# Changing an antibody against a scallop angiopoietin-related protein

The target is an angiopoietin-related protein 7-like sequence from Pectinidae, the scallop family, and may be a single domain of that protein.

Target: MDGGWTVSVCDMDGGWTIIQQRLAGFTEFDQTWMNYKLGFGKPYEADFWLGNENIWRLTNAAGIQKPYTLRVELTSAEGETRFAEYGYFRIEDEYNGYRLVIGNYSGNAGDAMQTQNGTKFSTGNYDHAMIMNSNCALDRSGGWWFTDCNHANLNGAYKPGSGHNGIFWDTWKEAIDSIKEVRMMIRRGD

The binder is an antibody Fv with a heavy chain (HC) and a light chain (LC).

Starting design: VH: QVQLVQSGAEVKKPGASVKVSCKASGYTFTSSVIHWVRQAPGQGLEWMGWINPRGGKTNFAQIFQGRVTLTRDTSISTAYMDLNRLKSDDTAVYYCARQQKPEGTGGGLIMDVWGAGTTVTVSS VL: DIQMTQSPSSLSASVGDRVTITCQASQDIAYMLNWYQQQPGKAPKLLIYDADNLYTGVPSRFSGSGSGTDFTFTISSLQPEDIGTYYCQQMYNYYTFGGGTKLEIK

Predicted structure:
Amino acid sequence: MDGGWTVSVCDMDGGWTIIQQRLAGFTEFDQTWMNYKLGFGKPYEADFWLGNENIWRLTNAAGIQKPYTLRVELTSAEGETRFAEYGYFRIEDEYNGYRLVIGNYSGNAGDAMQTQNGTKFSTGNYDHAMIMNSNCALDRSGGWWFTDCNHANLNGAYKPGSGHNGIFWDTWKEAIDSIKEVRMMIRRGD
Amino acid sequence: QVQLVQSGAEVKKPGASVKVSCKASGYTFTSSVIHWVRQAPGQGLEWMGWINPRGGKTNFAQIFQGRVTLTRDTSISTAYMDLNRLKSDDTAVYYCARQQKPEGTGGGLIMDVWGAGTTVTVSS
Amino acid sequence: DIQMTQSPSSLSASVGDRVTITCQASQDIAYMLNWYQQQPGKAPKLLIYDADNLYTGVPSRFSGSGSGTDFTFTISSLQPEDIGTYYCQQMYNYYTFGGGTKLEIK
């Protein structure tokens, strides 16, 4: 499975639930806070974002004692594949800005999200990033857990080989090319 | 100093169009969304829409869909608001405002700098 | 569209009084609400952002509270320069303003 990861419909197909997918670039990811909350795109068919409210419910369900694992699968414009896995992943509720809680990294793509741990989610119409005189989500054309507009954005514009507002994972693609394929998947740990 | 300088007052007849300009200075024009807000005489503030000067993407309040066009010219750091098919109840002061984050914080979204407003009078 | 119902529409108070203004959103907007002051003949200026954060340079007599659908703006001790109209604005979607509260000094 050298970059041809099978798309899972939900957590029944090997236990993974896909929360974000970038395969073909026909879905707009420059979306409002409300749309990132609710989800957009064509789940299980093409590119999509599952929705921050759904991700929050899944990762914070009452009675769950095991944290979720996040797996990020990346394919470059040249067809090379890499992954990042986080042994615990959740987001906080909307009143806490869907704040990212992530850790226990493994993989071969590098830990581009380390500095984004503990940050609130940002969209073009509501940006929580710390950088002054800038709106990271607006500049990077997508909603994400931005700190200073850098490190990672898997919700950027679909422009393989393109610049600043593309899809990137800075520990692997040192701002050379926008990433061609992305899958973000969660699974309850056991 | 960050400033938004708006074009002068306009008097129009019903059915005409108006174009209001908003020239930005003192910051990187393409780094911040510009909002347009109007205020009819004796009335409250009404949000009309925004433009992202980077790329020109826009969004509008539903009541202005199809009547408002927002554009910009990045070479002169200027945003424009065009309102067509003017009616007498479009008489208002039209403001542009810069979207920004509060100074020294990790969040929030504000309209921190406003133009002085452009009075548009529509009279039959 | 998110409607913002602001109350009261006007009020008159004396210097030194505590003044309270409310906004109610038609749906849950979390904390994403700002308060502005507009003095006669001037553009609006920001006072409070994200429901309860005081903007830089704004006097501490101004405060905000609330979340979800119900928000409150307070002036702890009214001053003569506080005359004007106060607006809430939701920042959640489409940036709608409340109807405003005209504050007059007796």
């Amino acid at each position: 499975m050298d970059g041809g990861w099978t798309v899972s419909v939900c957590d029944m197909d090997g236990g993974w639930t896909i929360i974000q997918q970038r395969l073909a670039g026909f879905t707009e990811f420059d979306q409002t806070w409300m749309n990132y909350k609710l989800g957009f795109g064509k789940p299980y068919e093409a590119d999509f974002w599952l929705g921050n409210e759904n991700i929050w419910r899944l990762t914070n369900a009452a009675g769950i004692q095991k944290p979720y694992t996040l797996r990020v699968e990346l394919t470059s414009a040249e067809g090379e594949t890499r992954f990042a896995e986080y042994g615990y992943f959740r987001i906080e509720d909307e009143y806490n800005g869907y704040r990212l809680v992530i850790g226990n990294y493994s993989g071969n793509a590098g830990d581009a999200m380390q500095t984004q741990n503990g940050t609130k989610f940002s969209t073009g119409n509501y940006d929580h990033a710390m950088i002054m005189n800038s709106n990271c989500a607006l500049d990077r054309s997508g909603g994400w857990w931005f700190t200073d507009c850098n490190h990672a954005n898997l919700n950027g514009a679909y422009k393989p080989g393109s610049g600043h507002n593309g899809i990137f994972w800075d520990t692997w693609k040192e701002a050379i090319d926008s990433i061609k394929e992305v899958r973000m998947m969660i699974r309850r740990g056991d | 100093q960050v400033q938004l300088v708006q074009s002068g007052a306009e008097v129009k007849k019903p059915g005409a169009s108006v174009k209001v300009s908003c020239k930005a200075s003192g910051y990187t024009f393409t780094s911040s969304v510009i909002h347009w807000v109007r205020q009819a005489p004796g009335q409250g503030l009404e949000w009309m829409g925004w433009i992202n000067p980077r790329g020109g993407k826009t969004n509008f309040a539903q009541i202005f869909q199809g009547r408002v066009t927002l554009t910009r010219d990045t070479s002169i750091s200027t945003a424009y608001m065009d309102l067509n098919r003017l009616k007498s109840d479009d008489t208002a002061v039209y403001y542009c405002a810069r979207q920004q984050k509060p100074e020294g914080t990790g969040g929030g979204l504000i309209m921190d700098v406003w133009g002085a407003g452009t009075t548009v009078t529509v009279s039959s | 569209d998110i409607q913002m119902t602001q109350s009261p529409s006007s009020l008159s108070a004396s210097v030194g009084d505590r003044v309270t203004i409310t906004c109610q959103a038609s749906q849950d907007i979390a904390y994403m609400l700002n308060w502005y002051q507009q003095q006669p003949g001037k553009a609006p200026k920001l006072l409070i952002y994200d429901a309860d954060n005081l903007y830089t340079g704004v006097p501490s007599r101004f405060s905000g509270s609330g979340s979800g659908t119900d928000f409150t703006f307070t002036i702890s001790s009214l001053q003569p320069e506080d005359i004007g109209t106060y607006y809430c604005q939701q920042m959640y979607n489409y940036y709608t303003f409340g109807g405003g509260t005209k504050l007059e000094i007796k």

Numbering is sequential along each chain, and residues without an HC or LC label belong to the target. The site spans a helical patch at W33, M34 and K37, loops around E94–Y95 and N125–N133, and a second helical patch at L138–D139.

All structures and binding changes here are computed, and none is measured. Each mutant is compared with the parent sequence, the best design up to that point.

## 1. HC G108I and LC A30F/N93L/Y95L

HC G108, in CDR-H3, grazes Y126, D127 and H128. LC A30 packs on E94 and Y95, LC N93 rests on M34, and LC Y95 hydrogen-bonds to the N125 backbone.

Predicted affinity decreases sharply, and the parent stays. No reliable pose emerges. Bulky replacements for glycine and alanine may crowd the interface, but the four changes cannot be separated.

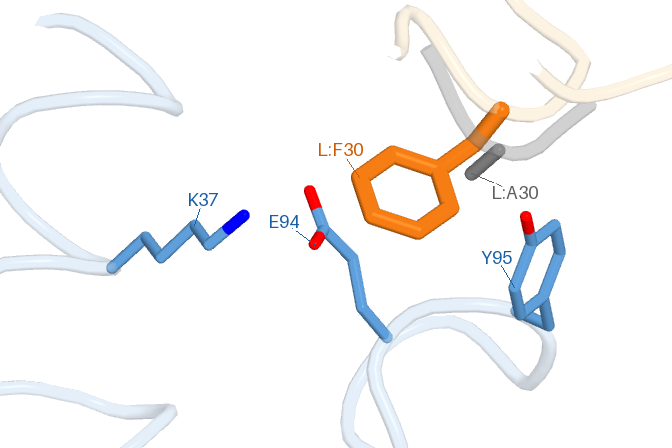
LC A30F beside target K37, E94 and Y95, with the old side chain gray, the new one orange and target residues blue. Only one of the repeated predictions is pictured each time, with dashes for its possible hydrogen bonds; the text follows the consensus of the predictions, so the two can differ.

## 2. LC Y31W/N93D

LC Y31, in CDR-L1, packs on target Y95 and hydrogen-bonds to H128. LC N93, in CDR-L3, lies against M34.

This mutant is predicted to bind more tightly and becomes the parent sequence. LC W31 packs across E94, Y95 and Y126 and hydrogen-bonds to Y126. LC D93 keeps the M34 contact and adds a hydrogen bond to T32. The broader indole ring plausibly suits the target's tyrosines, while aspartate is a good acceptor for a threonine hydroxyl. Either could explain the gain.

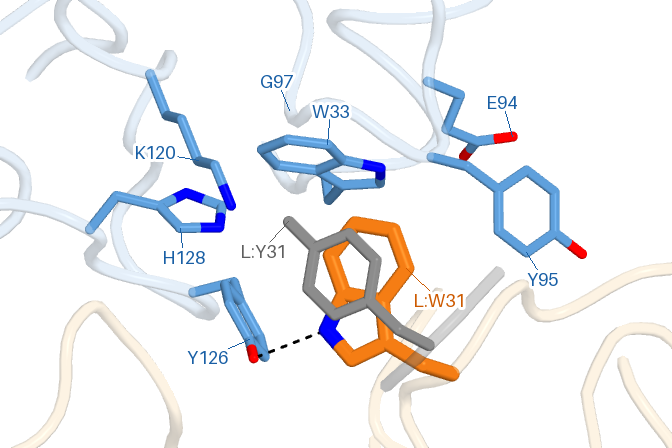
LC Y31W with target E94, Y95, Y126 and H128.

## 3. HC G106M and LC D28A/M91Q/Y92A

HC G106 brushes H128, LC D28 hydrogen-bonds to target Y95, and the LC M91 backbone bonds to N125. LC Y92 packs on W33, M34 and E94 and hydrogen-bonds to K37 and E94.

Predicted binding is essentially unchanged, so the parent is kept. HC M106 reaches M130 and LC Q91 packs on Y126, while LC A28 loses its hydrogen bond. LC A92 gives up the ring's contacts but still bonds through its backbone to W33 and M34. That ring may be dispensable, or gains elsewhere may offset its loss.

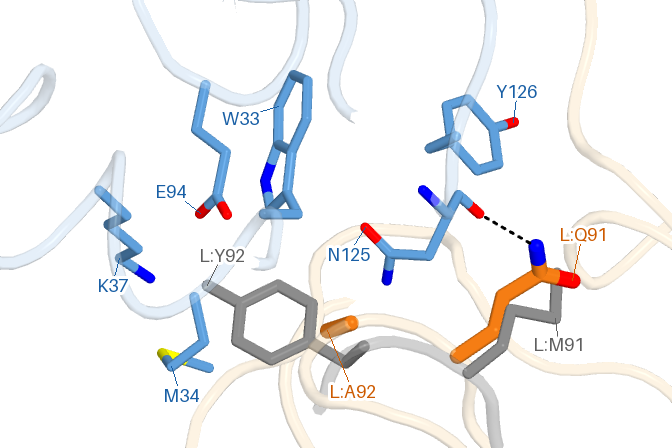
LC Y92A/M91Q with target W33, M34, K37, E94, N125 and Y126.

## 4. HC K57F/E103D/G106L/G107R

HC K57, in CDR-H2, forms salt bridges with E28 and D30. In CDR-H3, HC E103 has no stable contact, while HC G106 and G107 skim the loop around H128.

The mutant ranks far worse and is dropped. Its placement is too uncertain to read contacts from. Phenylalanine cannot replace a salt bridge, and losing two glycines could restrict CDR-H3, though neither explanation is tested alone.

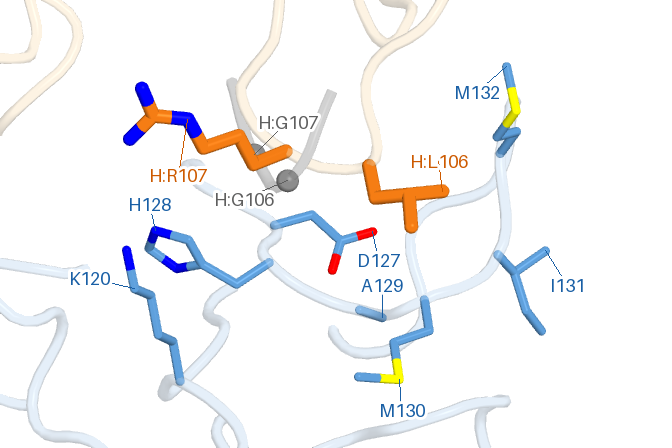
HC G106L/G107R near target D127, H128, A129 and M130.

## 5. HC Q100F/K101L/L109Y and LC D93N

HC Q100 lightly touches N133, HC K101 pairs with D127 and bonds to the A129 backbone, and HC L109 packs on N125. LC D93 contacts T32 and M34.

Predicted binding is greatly reduced, leaving the parent in place. HC F100 finds no steady partner and HC L101 only grazes D127. Yet HC Y109 gains hydrogen bonds to D127 and N135, and LC N93 still bonds to T32. The contacts do not single out a cause, and a side chain with more partners evidently need not mean a better design.

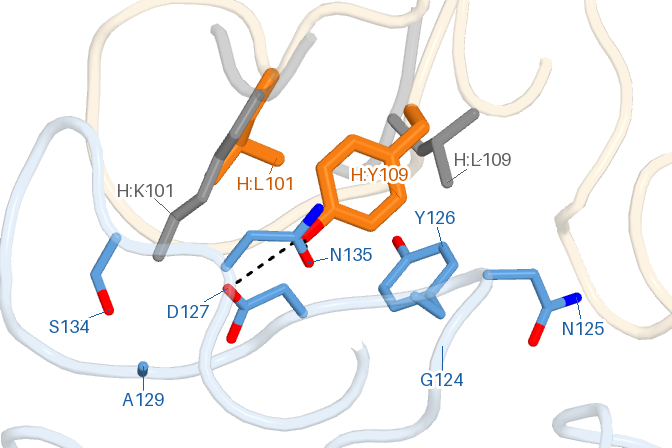
HC L109Y/K101L with target N125, Y126, D127, A129 and N135.

## 6. HC G108R and LC M32Y

HC G108 sits lightly against Y126 and D127. LC M32, in CDR-L1, packs on W33 and Y126.

The result is a much poorer predicted binder with no dependable pose, and neither change is kept. A rigid tyrosine may not fit where flexible methionine does. This is also the second large drop involving a bulky residue at HC 108, hinting at limited room there.

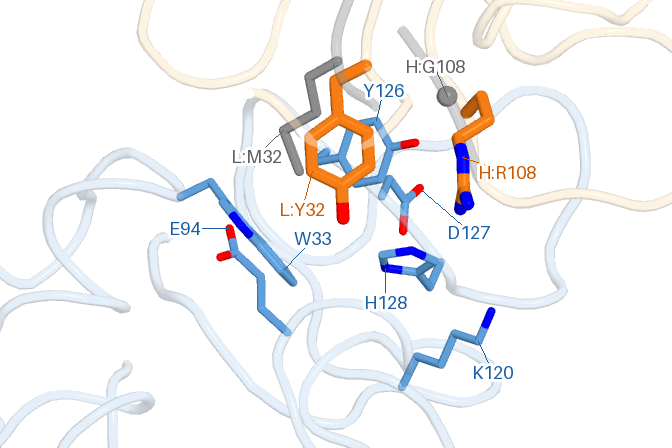
LC M32Y and HC G108R with target W33, Y126, D127 and H128.

## 7. LC A30F/D93H

LC A30 packs on target Y95, while LC D93 hydrogen-bonds to T32 and touches M34.

Predicted affinity decreases steeply, so the parent stands. The model cannot place this antibody with confidence. LC A30F also appears in mutant 1, which raises suspicion of crowding near Y95, but both mutants change LC 93 too.

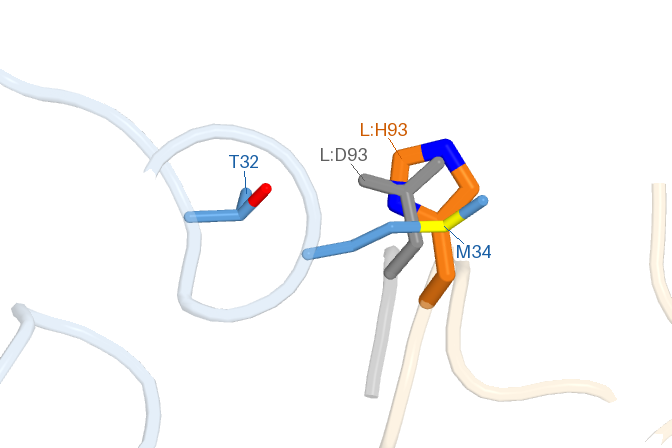
LC D93H beside target T32 and M34.

## 8. HC G106H and LC D50L

HC G106 makes glancing contact with H128. LC D50, in CDR-L2, both packs on Y126 and hydrogen-bonds to it.

This pair is predicted to bind more weakly and is set aside. HC H106 merely brushes D127 and H128. LC L50 keeps the packing but has no side-chain acceptor, and LC A30 loses contact with target Y95. The missing bond to Y126 is a plausible cost, though the histidine may contribute.

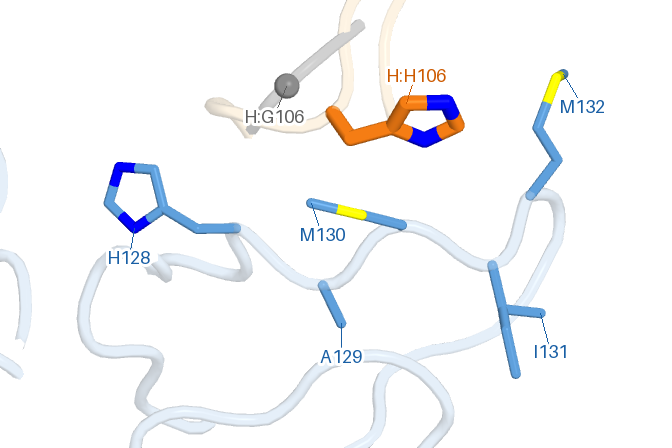
HC G106H near target H128, A129 and M130.

## 9. HC L109I and LC Y92F

HC L109 packs on N125. LC Y92 lies on W33 and M34, with hydrogen bonds to K37 and E94.

The mutant ranks about the same, and the parent continues. HC I109 still packs on N125. LC F92 loses the bonds to K37 and E94 but packs on W33, M34 and K37 and keeps its backbone bonds. The tyrosine hydroxyl seems to add little.

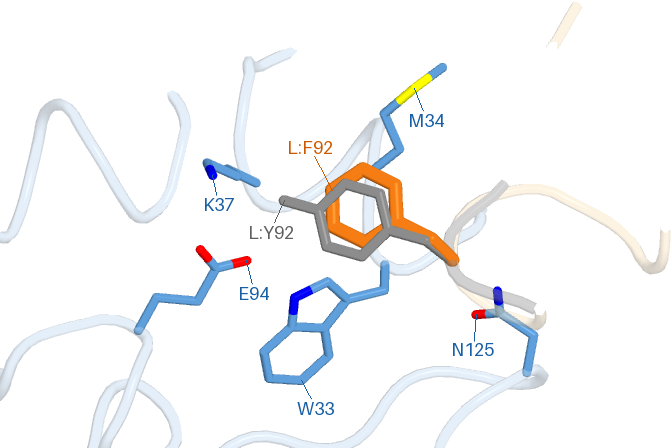
LC Y92F with target W33, M34, K37, E94 and N125.

## 10. LC A30L/Y92F

LC A30 rests against target Y95, and LC Y92 covers W33, M34 and E94.

Predicted binding is heavily reduced, no convincing pose is found, and the parent is retained. Since LC Y92F is tolerated in mutant 9, LC A30L is the likelier cause. Leucine, like phenylalanine, may be too large for this spot.

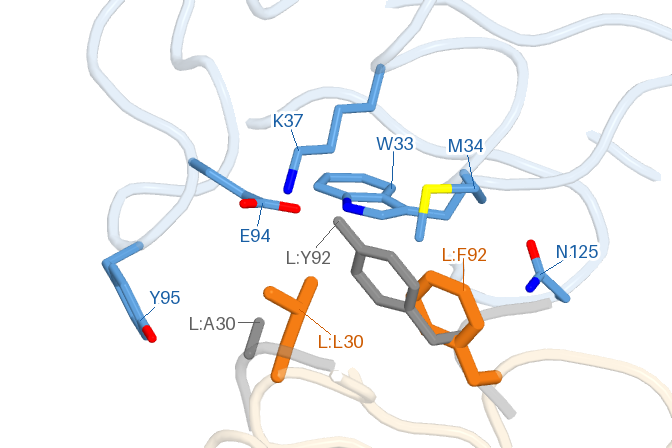
LC Y92F/A30L with target W33, M34, E94 and Y95.

## 11. HC K101P and LC W31F

HC K101 forms a salt bridge with D127 and bonds to the A129 backbone. LC W31 spans E94, Y95 and Y126.

This design ranks much worse and is discarded. Without a trustworthy pose, any reason is tentative. Proline may distort CDR-H3, while phenylalanine offers less surface than tryptophan and cannot make its hydrogen bond to Y126.

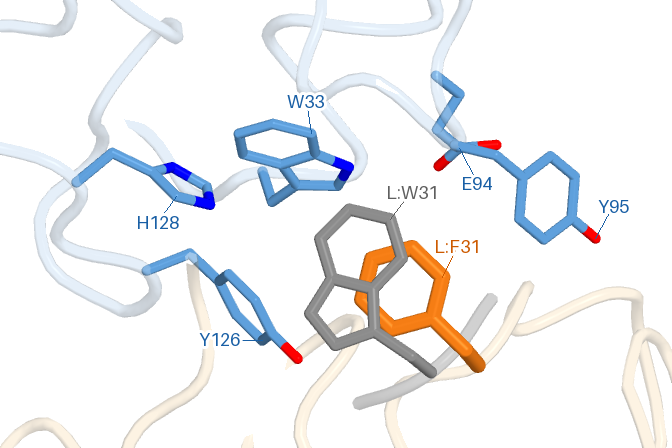
LC W31F with target E94, Y95, Y126 and H128.

## 12. LC Y92I/Y95F

Both tyrosines sit in CDR-L3. LC Y92 packs on W33, M34 and E94 and bonds to K37 and E94, while LC Y95 packs on N125.

Predicted affinity increases, and both changes enter the parent sequence. LC I92 retains the W33 and M34 packing and the backbone bonds to M34 and N125. LC F95 has no steady target contact. Elsewhere, HC G107 gains a backbone hydrogen bond with D127, and LC M91 packs on Y126. A compact hydrophobic side chain may let the loops settle better, but the credit belongs to the pair.

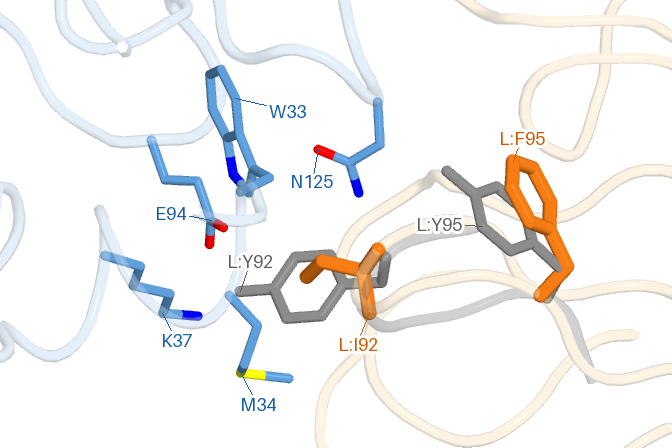
LC Y92I/Y95F with target W33, M34, K37, E94 and N125.

## 13. HC Q99R/K101T/P102E and LC M91Q

In CDR-H3, HC Q99 grazes N135, HC K101 pairs with D127 and bonds to the A129 and I131 backbones, and HC P102 has no stable partner. LC M91 packs on Y126 and bonds through its backbone to N125.

The mutant is a better predicted binder and becomes the new parent. HC R99 packs on M130, HC T101 and E102 only brush N133, and LC Q91 keeps the backbone bond. HC V33 regains contact with L138, and HC K57 with E28. The lysine's salt bridge to D127 is therefore dispensable in this combination. A reseated heavy chain may explain the gain, with no single change isolated.

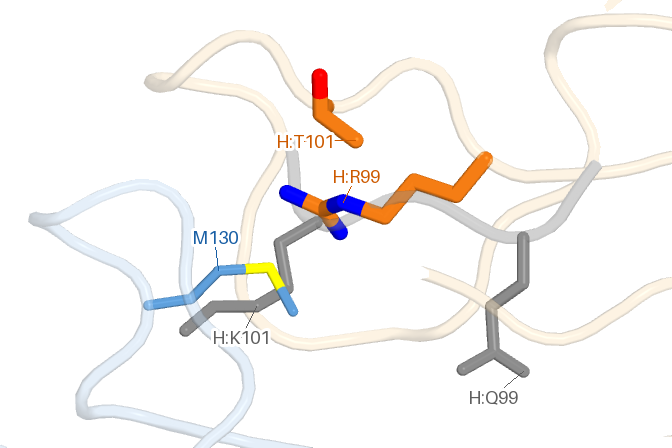
HC K101T/Q99R near target M130, with the parent superimposed on the mutant's pose.

## 14. HC L109N and LC M32L

HC L109 packs on N125, and LC M32 on W33 and Y126.

The mutant is predicted to bind far more weakly, so the parent holds. LC L32 keeps both partners, but HC N109 only skims G124 and N125. Heavy-chain contacts with L138, E28 and M130 also disappear. The smaller, polar asparagine may support that side less well, although branching at LC 32 could also shift the fit.

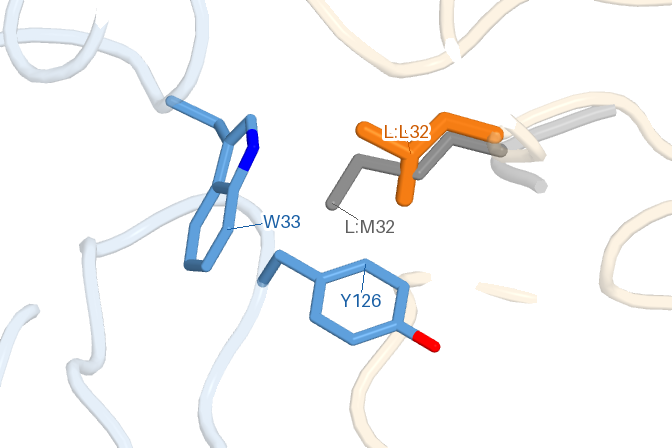
LC M32L beside target W33 and Y126.

## What this target wants

Mutant 13 is the best design overall, ranking far better than the start with a confidently predicted interface. It carries HC Q99R/K101T/P102E and LC Y31W/M91Q/Y92I/N93D/Y95F.

Final design: VH: QVQLVQSGAEVKKPGASVKVSCKASGYTFTSSVIHWVRQAPGQGLEWMGWINPRGGKTNFAQIFQGRVTLTRDTSISTAYMDLNRLKSDDTAVYYCARRQTEEGTGGGLIMDVWGAGTTVTVSS VL: DIQMTQSPSSLSASVGDRVTITCQASQDIAWMLNWYQQQPGKAPKLLIYDADNLYTGVPSRFSGSGSGTDFTFTISSLQPEDIGTYYCQQQIDYFTFGGGTKLEIK

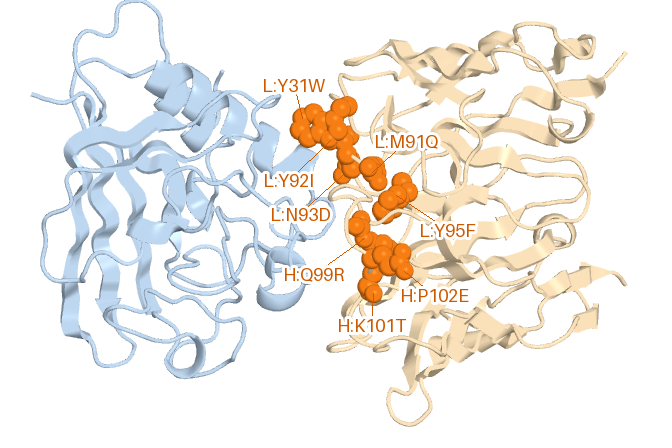
The final complex, with the target pale blue, the binder pale orange and side chains that differ from the start as orange spheres.

Every mutant combines changes, so single-position preferences are inferences. On the light chain, the predictions favor tryptophan at LC 31 across E94, Y95 and Y126, flexible methionine at LC 32 against W33 and Y126, and aspartate at LC 50 to bond with Y126. At the helix, they favor compact, hydrophobic isoleucine at LC 92 and an acceptor such as aspartate at LC 93 for T32. The backbones of LC 91 and 92 hold N125.

On the heavy chain, the favored design sets HC R54 against D139 and HC K57 against E28 and D30. HC V33 and N52 pack on L138, HC R99 on M130, and HC W50 on N125. HC 109 also meets N125, where leucine or isoleucine seems to suit.

The predictions argue against enlarging LC A30, putting bulk at HC G107 or G108, replacing LC M32, or removing the polar groups that meet Y126 and the charges that meet the target's acidic residues.